# Mutating an antibody against a Spirochaetota PIN domain protein

The target was a PIN domain protein from Spirochaetota: MSFEIESKLLIQEQIKKGYFNLVWSFILDFENEENPYEDIKESVKNWKKISKEFVQPEDVIRIKANELRKKYGFGAKDSLHISCALYSQCDYLLTTDKKMIKKGLSLNHIKILNPIQFVAQMEEENDQ

The starting antibody Fv, with residues numbered sequentially along each chain, was: VH: QVQLQQPGAELVRPGASVKLSCKASGYTFTSYRMNWFKQRPDQGLEWIGRINPSTRVVHYNQKFKDKAILTVDRSSSTAYMQLSSLTSEDSAVYYCTRTDSPGSGPGALHYWGQGTSVTVSS VL: DVVMTQTPLSLPVSLGDQASISCRSSQTLSPISFPPISHWYLQKPGQSPKLLIYKDSKRASGVPDRFSGSGSGTDFTLKISRVEAEDLGVYFCSQTRNYPFTFGGGTKLEIK

Co-folded model of the target and the binder:
């Protein structure tokens, strides 16, 4: 837990410095609006504020999400997240969902990692 | 004010390698992905690949995965493409290009370098 | 790979004519592919390509309104309502929604 919190804060600072671009999406907004805890809801909104791209609802995203759900067995919400990330051609999709990470190993063109894995990988590849 | 500067020409021998440069200015280098294209007169434009300077993730056109290596030097805001095992088929103009918006997403190629003409001759 | 097929390969015109260039994409078979979105470029001799139309129908900054793009699905069209001498050159369509990014073979717009 504390390593995840520290990893998220480090990622957040790198986004603020312009080292990473954050893509936000409509499904992230819908999920946050369902959160009953106001302090967590506001913390999530701070992530949206530092994003540089927002994915709007589109029919092509929903259609592709249904195909991902049928072909790979992702859950309905996970399929929407992946479809948004593929639509925007993200390099990474960050999640703490272990099933999503494992199923995502079969996808090309995107890596699904948790924040700790992401920070570790970026530190290994940092050449500066 | 956005500029992508490429050397105008490279003359190389068959079997050798060449490393092409693309120096970026007028924007935050790590915020935009860099694309590379090959153009031969009767072959049109071929996408070689794309590199994200912040993550160093590369997406290659499968046709070029054994021909090209894309890298960046963040400190000098320069993208590189190394072409290996050169043959006459590699004689072409090579462009670096940048998308029109920061980050990811399906975008058009708003900014093009002037191109480097690579000539492979014995 | 999404193949972008342009027609015609050569389009001779008189100044002031309307010109129309077509681009057709192949269907994608990959489960992670999206329907293509088209872009249009003009390349004049000795120059890099210059973006004219992006996302099917949007004009890039500084592009005259005599250029228009349309289409959906697999069929895309670039139209020039009144051809001027500065419009001569080779036109390319492209798609960037799917890897690898692909271009049409080009259409040379030239004087009769």
């Amino acid at each position: 837990m504390s390593f995840e919190i520290e990893s998220k804060l480090l990622i957040q600072e790198q986004i603020k410095k312009g080292y990473f671009n954050l893509v936000w999406s409509f499904i992230l907004d819908f999920e946050n609006e369902e959160n009953p805890y106001e302090d967590i809801k506001e913390s999530v909104k701070n992530w949206k504020k530092i994003s540089k791209e927002f994915v709007q609802p589109e029919d092509v995203i929903r259609i592709k999400a249904n195909e991902l759900r049928k072909k790979y067995g992702f859950g309905a919400k996970d399929s929407l997240h992946i479809s948004c990330a593929l639509y925007s051609q993200c390099d990474y999709l960050l999640t703490t969902d272990k099933k999503m990470i494992k199923k995502g190993l079969s996808l090309n063109h995107i890596k699904i990692l948790n924040p700790i894995q992401f920070v570790a990988q970026m530190e290994e590849e940092n050449d500066q | 004010q956005v500029q992508l500067q490429q050397p105008g020409a490279e003359l190389v021998r068959p079997g050798a390698s060449v490393k092409l440069s693309c120096k970026a200015s007028g924007y935050t280098f790590t915020s935009y992905r860099m694309n590379w294209f090959k153009q031969r007169p009767d072959q049109g434009l071929e996408w070689i690949g794309r590199i994200n300077p912040s993550t160093r993730v590369v997406h290659y056109n499968q046709k070029f995965k054994d021909k090209a290596i894309l890298t960046v030097d963040r400190s000098s805001s320069t993208a590189y493409m190394q072409l290996s095992s050169l043959t006459s088929e590699d004689s072409a103009v090579y462009y670096c290009t940048r998308t029109d918006s920061p980050g990811s997403g399906p975008g058009a190629l708003h900014y093009w370098g002037q191109g480097t003409s690579v000539t492979v001759s014995s | 790979d999404v193949v972008m097929t342009q027609t015609p390969l050569s389009l001779p015109v008189s100044l002031g004519d309307q010109a129309s260039i077509s681009c057709r994409s192949s269907q994608t078979l990959s489960p992670i592919s999206f329907p293509p979105i088209s872009h249009w470029y003009l390349q004049k001799p000795g120059q890099s390509p210059k973006l004219l139309i992006y996302k099917d129908s949007k004009r890039a900054s500084g592009v005259p309104d005599r250029f228009s793009g349309s289409g959906s699905g697999t069929d895309f069209t670039l139209k020039i309502s009144r051809v001027e001498a500065e419009d001569l050159g080779v036109y390319f369509c492209s798609q960037t929604r799917n890897y690898p990014f692909t271009f049409g073979g080009g259409t040379k717009l030239e004087i009769k």

All structures and effects on binding described here were computed rather than measured.

1. With the starting design as the template, the first mutant put leucine in place of both light-chain Phe34 and light-chain Asn98. Predicted binding was greatly reduced. Phe34, in CDR-L1, had nestled against the target's Val60, Lys64, Leu86 and Tyr87, a largely nonpolar patch, while Asn98 had only grazed target Gln89. The mutant could not be placed reliably on the target, so its contacts were unknown. Leucine may have been too small to replace the ring, though the second mutation could also have mattered. The template was kept.

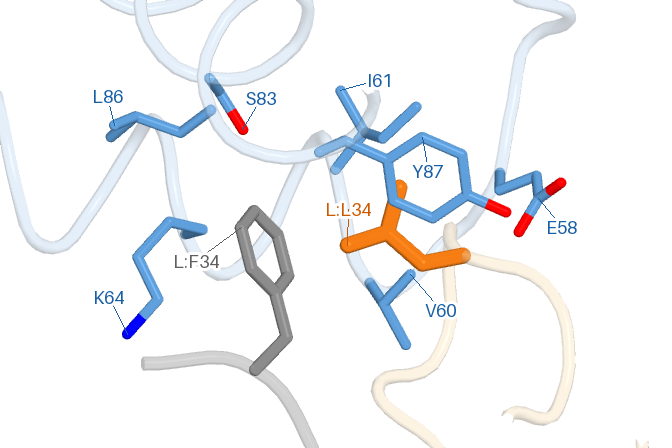
Leucine in place of light-chain Phe34, laid onto the template's pose near target Val60, Lys64, Leu86 and Tyr87, with the old side chain gray, the new one orange and target residues blue. Dashes in these pictures mark polar contacts in a single prediction; the discussion ignores those that don't recur across predictions.

2. Lysine in place of heavy-chain Arg33, with leucine in place of light-chain Arg97, was predicted to be helpful. Lys33 kept arginine's hydrogen bond to the backbone of target Gln89 but lost its salt bridge to Asp91. Light-chain position 97 traded a backbone hydrogen bond to Gln89 for packing against target Tyr87, and light-chain Ile32 took over from Pro31 in bonding to target Lys64. A nonpolar side chain against the tyrosine ring plausibly outweighed the lost polar contacts, although neither mutation was tested alone. This mutant became the template.

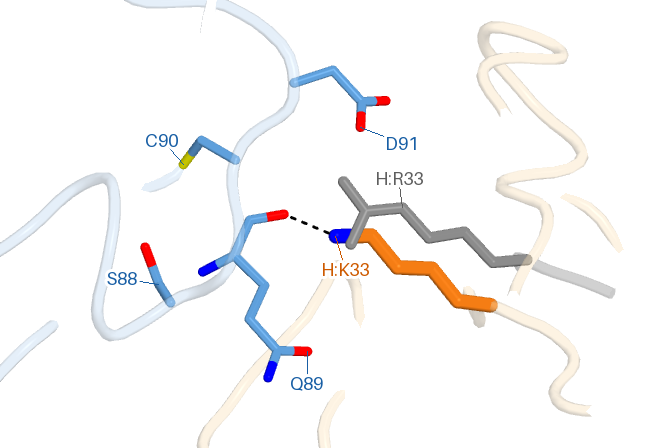
Lysine in place of heavy-chain Arg33, beside target Ser88, Gln89, Cys90 and Asp91.

3. The next mutant carried lysine in place of heavy-chain Ser31 and methionine in place of light-chain Leu97. It was expected to be a weaker binder. Ser31 had only brushed the target's Asn21 and Lys52. The new lysine made a backbone hydrogen bond to Asn21, but it also brought a positive charge close to Lys52. Methionine rested on target Tyr87, as leucine had. Repulsion between the lysines was a reasonable explanation, though the more flexible methionine may have contributed. Neither mutation was retained.

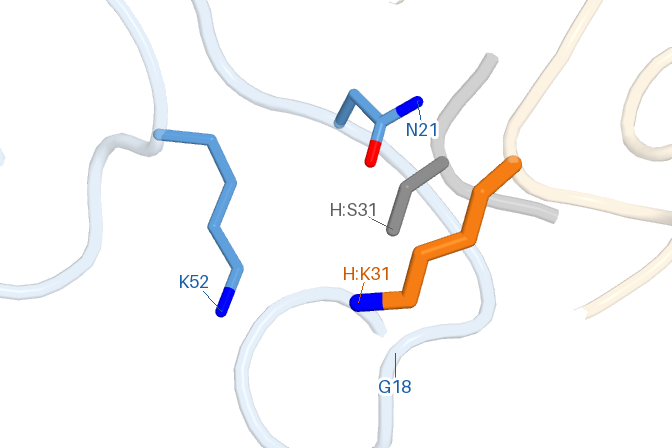
Lysine in place of heavy-chain Ser31, with target Gly18, Asn21 and Lys52.

4. Asparagine went in place of heavy-chain Ser31 and leucine in place of light-chain Tyr99, and the modelled interface deteriorated sharply. In the template, Ser31 had made little contact, whereas Tyr99 in CDR-L3 had lain against target His109. No dependable binding arrangement emerged for the mutant. Losing an aromatic partner for the histidine ring may have been costly, but the asparagine could not be ruled out. The template stayed as it was.

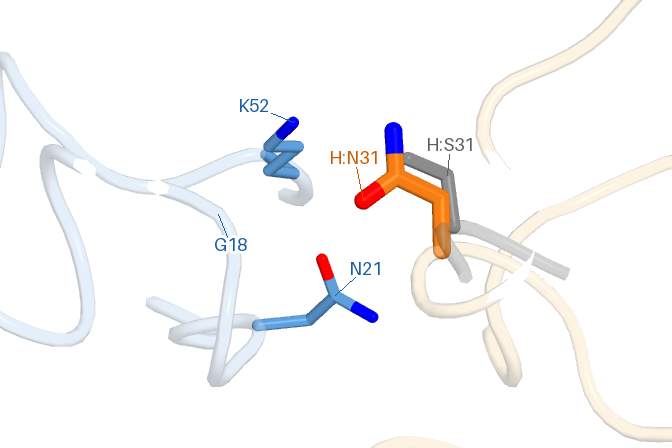
Asparagine in place of heavy-chain Ser31, with target Gly18, Asn21 and Lys52.

5. Two heavy-chain mutations, serine in place of Gly105 and aspartate in place of His110, were together predicted to boost binding. The backbone of Gly105 had formed hydrogen bonds with the target's Glu53 and Ser88, yet serine made no lasting contact. Position 110 had no stable contact before or after. Elsewhere in the same loop, CDR-H3, Pro102 gained packing against target Ser88. The contacts did not readily explain the gain, which might have come from a change in the loop's preferred shape. Both mutations entered the template.

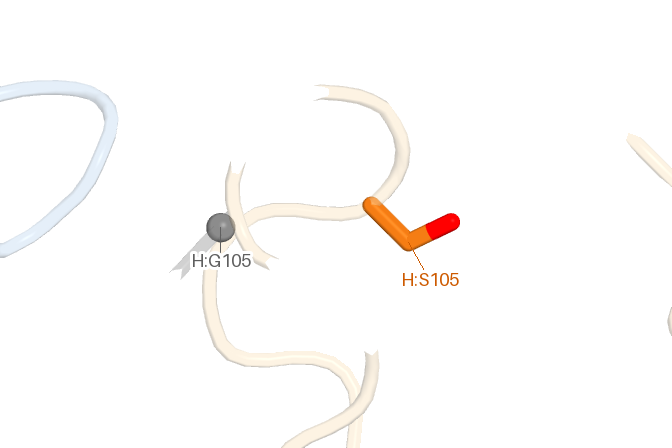
Serine in place of heavy-chain Gly105, with the old binder laid onto the new pose and no target residue near enough to draw.

6. With serine in place of heavy-chain Thr99 and aspartate in place of light-chain Leu29, predicted binding was improved. Thr99 had just reached target Gln89, and serine had no persistent contact at all. Neither leucine nor aspartate at light-chain position 29 engaged the target steadily. The contacts therefore offered no explanation, and any effect on how the loops were held remained a guess. The pair was carried forward as the new template.

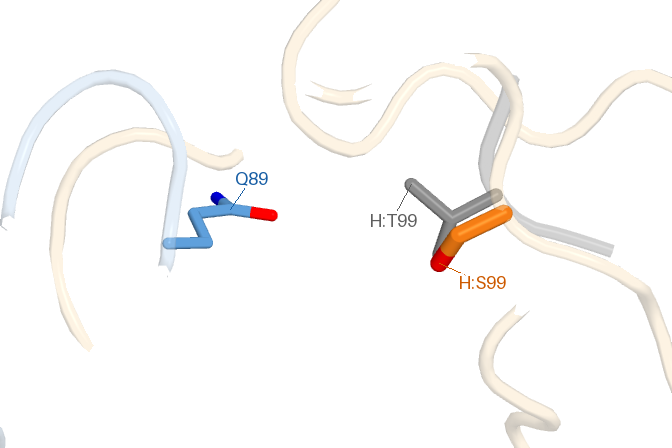
Serine in place of heavy-chain Thr99, near target Gln89.

7. Lysine in place of light-chain Phe34 came with arginine in place of light-chain Leu97, and the combination was predicted to be very harmful. Phe34 had covered the target's Val60, Lys64, Leu86 and Tyr87, and Leu97 had also leaned on Tyr87. The mutant's position on the target was too uncertain to assign contacts. Both mutations swapped nonpolar side chains for positively charged ones, which probably suited this greasy surface poorly, especially with target Lys64 nearby. The mutant was set aside.

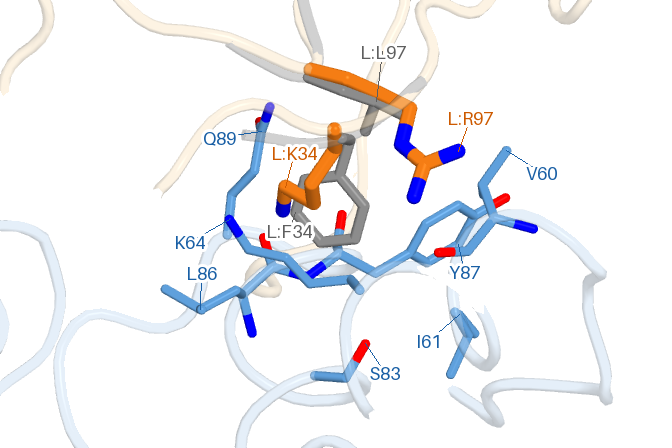
Lysine and arginine in place of light-chain Phe34 and Leu97, laid onto the template's pose near target Val60, Lys64, Leu86, Tyr87 and Gln89.

8. Isoleucine in place of heavy-chain Pro106, with valine in place of light-chain Thr96, was predicted to diminish binding. Isoleucine still lay against target Tyr87, and valine preserved the backbone hydrogen bond to target Gln89. Heavy-chain Gly103 even added a backbone hydrogen bond to target Glu53, so the contacts did not account for the decline. Proline's rigidity or threonine's hydroxyl may have helped to organize the antibody's loops. Neither mutation was kept.

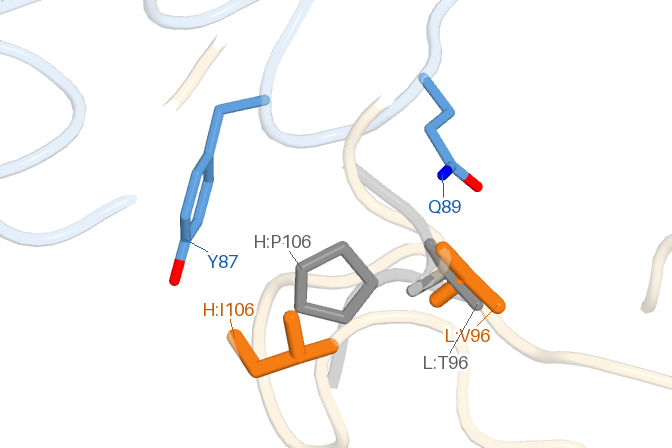
Isoleucine in place of heavy-chain Pro106 and valine in place of light-chain Thr96, with target Tyr87 and Gln89.

9. This mutant had histidine in place of heavy-chain Ser101 and valine in place of light-chain Ile32. Predicted binding was essentially unchanged. Where serine had scarcely met target Glu53, histidine packed against it and formed a hydrogen bond. Valine kept isoleucine's backbone hydrogen bond to target Lys64 and its packing on Lys64, Leu68 and Tyr72, and also touched Glu67 and Lys71. The added contacts brought no clear benefit, perhaps because polar surface groups were already well served by water, or because the mutations offset each other. The template was not replaced.

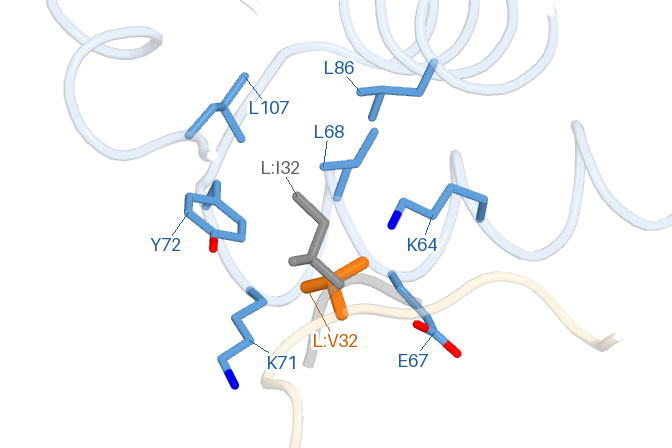
Valine in place of light-chain Ile32, among target Lys64, Glu67, Leu68, Lys71 and Tyr72.

10. Serine in place of light-chain Pro35 and glycine in place of light-chain Lys55 gave what was expected to be a much weaker binder. Pro35 had sat against the target's Val60 and Ile63. Lys55, in CDR-L2, had formed a salt bridge with target Glu58 and a hydrogen bond with Tyr87. No trustworthy complex was obtained for the mutant. Glycine had no side chain to replace the lysine's, and serine was more polar and flexible than proline, so either could have been responsible. Both were discarded.

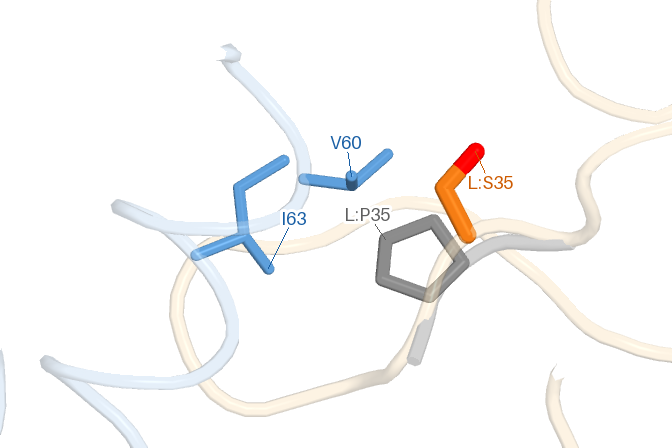
Serine in place of light-chain Pro35, laid onto the template's pose beside target Val60 and Ile63.

11. When tyrosine went in place of light-chain Lys55 and asparagine in place of light-chain Tyr99, predicted binding was severely reduced. The old residues had engaged the target's Glu58 and Tyr87, and His109, respectively. What the new ones did was unclear, because the mutant found no convincing placement. Tyrosine could not supply a positive charge for Glu58, and asparagine offered no ring to His109, making both plausible contributors. The template remained in place.

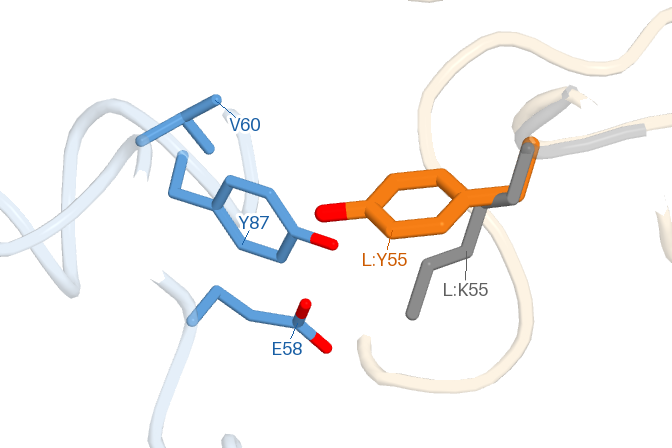
Tyrosine in place of light-chain Lys55, laid onto the template's pose near target Glu58, Val60 and Tyr87.

12. Alanine in place of heavy-chain Gly107 was paired with phenylalanine in place of light-chain Leu97. The modelled interface deteriorated greatly. Alanine lost glycine's backbone hydrogen bond to target Gln89. Phenylalanine still packed against target Tyr87, but heavy-chain Pro106 no longer did. Light-chain Pro35 also left target Ile63, and light-chain Lys55 lost its salt bridge to Glu58. The extra bulk at either position may have displaced neighbouring loops, and new backbone hydrogen bonds elsewhere apparently did not compensate. The mutant was dropped.

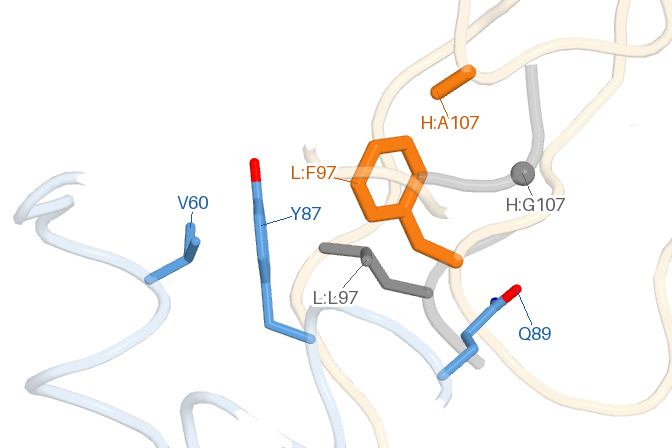
Phenylalanine in place of light-chain Leu97 and alanine in place of heavy-chain Gly107, with target Val60, Tyr87 and Gln89.

13. Histidine in place of light-chain Ile37, with glutamate in place of light-chain Tyr99, was predicted to be harmful. Histidine gave up isoleucine's glancing contact with target Val60. Glutamate stayed against target His109 and added a hydrogen bond to it. Meanwhile, heavy-chain Pro102 took over from Pro106 on target Tyr87, and light-chain Pro35 lost its hold on target Ile63. The new hydrogen bond may have been a poor exchange for an aromatic ring, or Ile37 may have been supporting CDR-L1. Neither mutation was adopted.

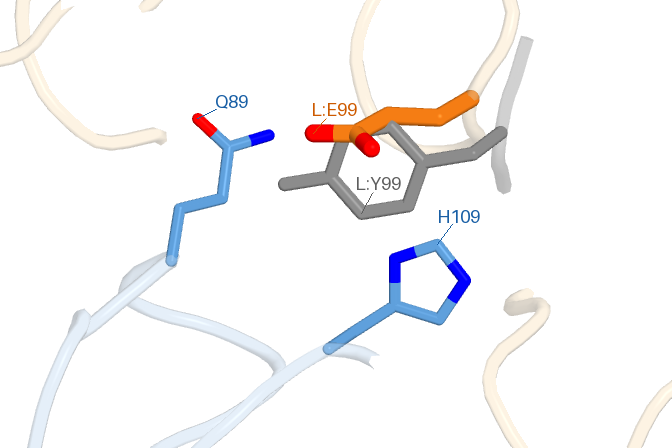
Glutamate in place of light-chain Tyr99, with target Gln89 and His109.

14. Arginine in place of heavy-chain Val57 and leucine in place of light-chain Phe34 were together predicted to diminish binding drastically. Valine had packed against the target's Asp91 and Tyr92. Arginine stayed on Asp91 and hydrogen-bonded to its backbone, but lost Tyr92. Leucine reached target Lys64 and Leu86 but missed Val60 and Tyr87, which phenylalanine had covered. Light-chain Asp29 also came close to the similarly charged target Glu67. Thinner packing at both mutated sites was a likely cause, possibly compounded by repulsion. The template was retained.

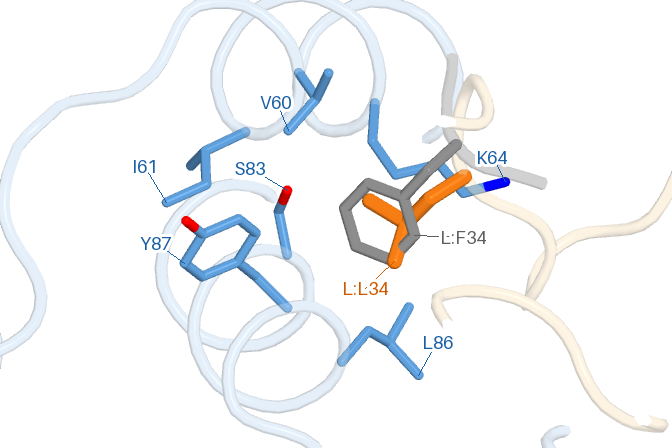
Leucine in place of light-chain Phe34, with target Val60, Lys64, Leu86 and Tyr87.

The best design overall was mutant 6, which was expected to be a much stronger binder than the starting antibody, with moderate confidence in its modelled interface. It carried the new heavy-chain residues Lys33, Ser99, Ser105 and Asp110, along with light-chain Asp29 and Leu97.

Its sequence was: VH: QVQLQQPGAELVRPGASVKLSCKASGYTFTSYKMNWFKQRPDQGLEWIGRINPSTRVVHYNQKFKDKAILTVDRSSSTAYMQLSSLTSEDSAVYYCTRSDSPGSSPGALDYWGQGTSVTVSS VL: DVVMTQTPLSLPVSLGDQASISCRSSQTDSPISFPPISHWYLQKPGQSPKLLIYKDSKRASGVPDRFSGSGSGTDFTLKISRVEAEDLGVYFCSQTLNYPFTFGGGTKLEIK

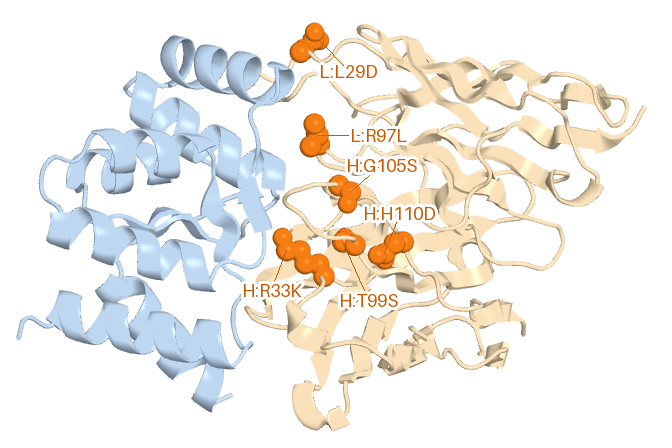
The whole final complex, with the target pale blue, the binder pale orange and the side chains that differ from the start as orange spheres.

For this target, the predictions favored nonpolar and aromatic side chains from the light chain. Phe34 spanned the target's Val60, Lys64, Leu86 and Tyr87, flanked by Pro35 on Val60 and Ile63 and by Ile32 on Leu68 and Tyr72, where valine also seemed acceptable. They also favored a medium-sized aliphatic residue at light-chain 97 against target Tyr87, tyrosine at light-chain 99 against His109, and a positive charge at light-chain 55 facing Glu58. Because mutations always came in pairs, these preferences were inferences.

On the heavy chain, the favored design offered hydrogen-bonding side chains to the target's Gln89 and Asp91 through Lys33, Arg50, Asn52 and Thr55. It added compact packing from Val57 on target Tyr92 and Pro106 on target Tyr87, and kept glycine at 107 beside Gln89. The predictions argued against shrinking or charging light-chain Phe34, removing the charge of light-chain Lys55 or the ring of Tyr99, adding bulk around target Tyr87 and Gln89, and placing a positive charge near target Lys52. Extra hydrogen bonds alone were no guarantee of better predicted binding.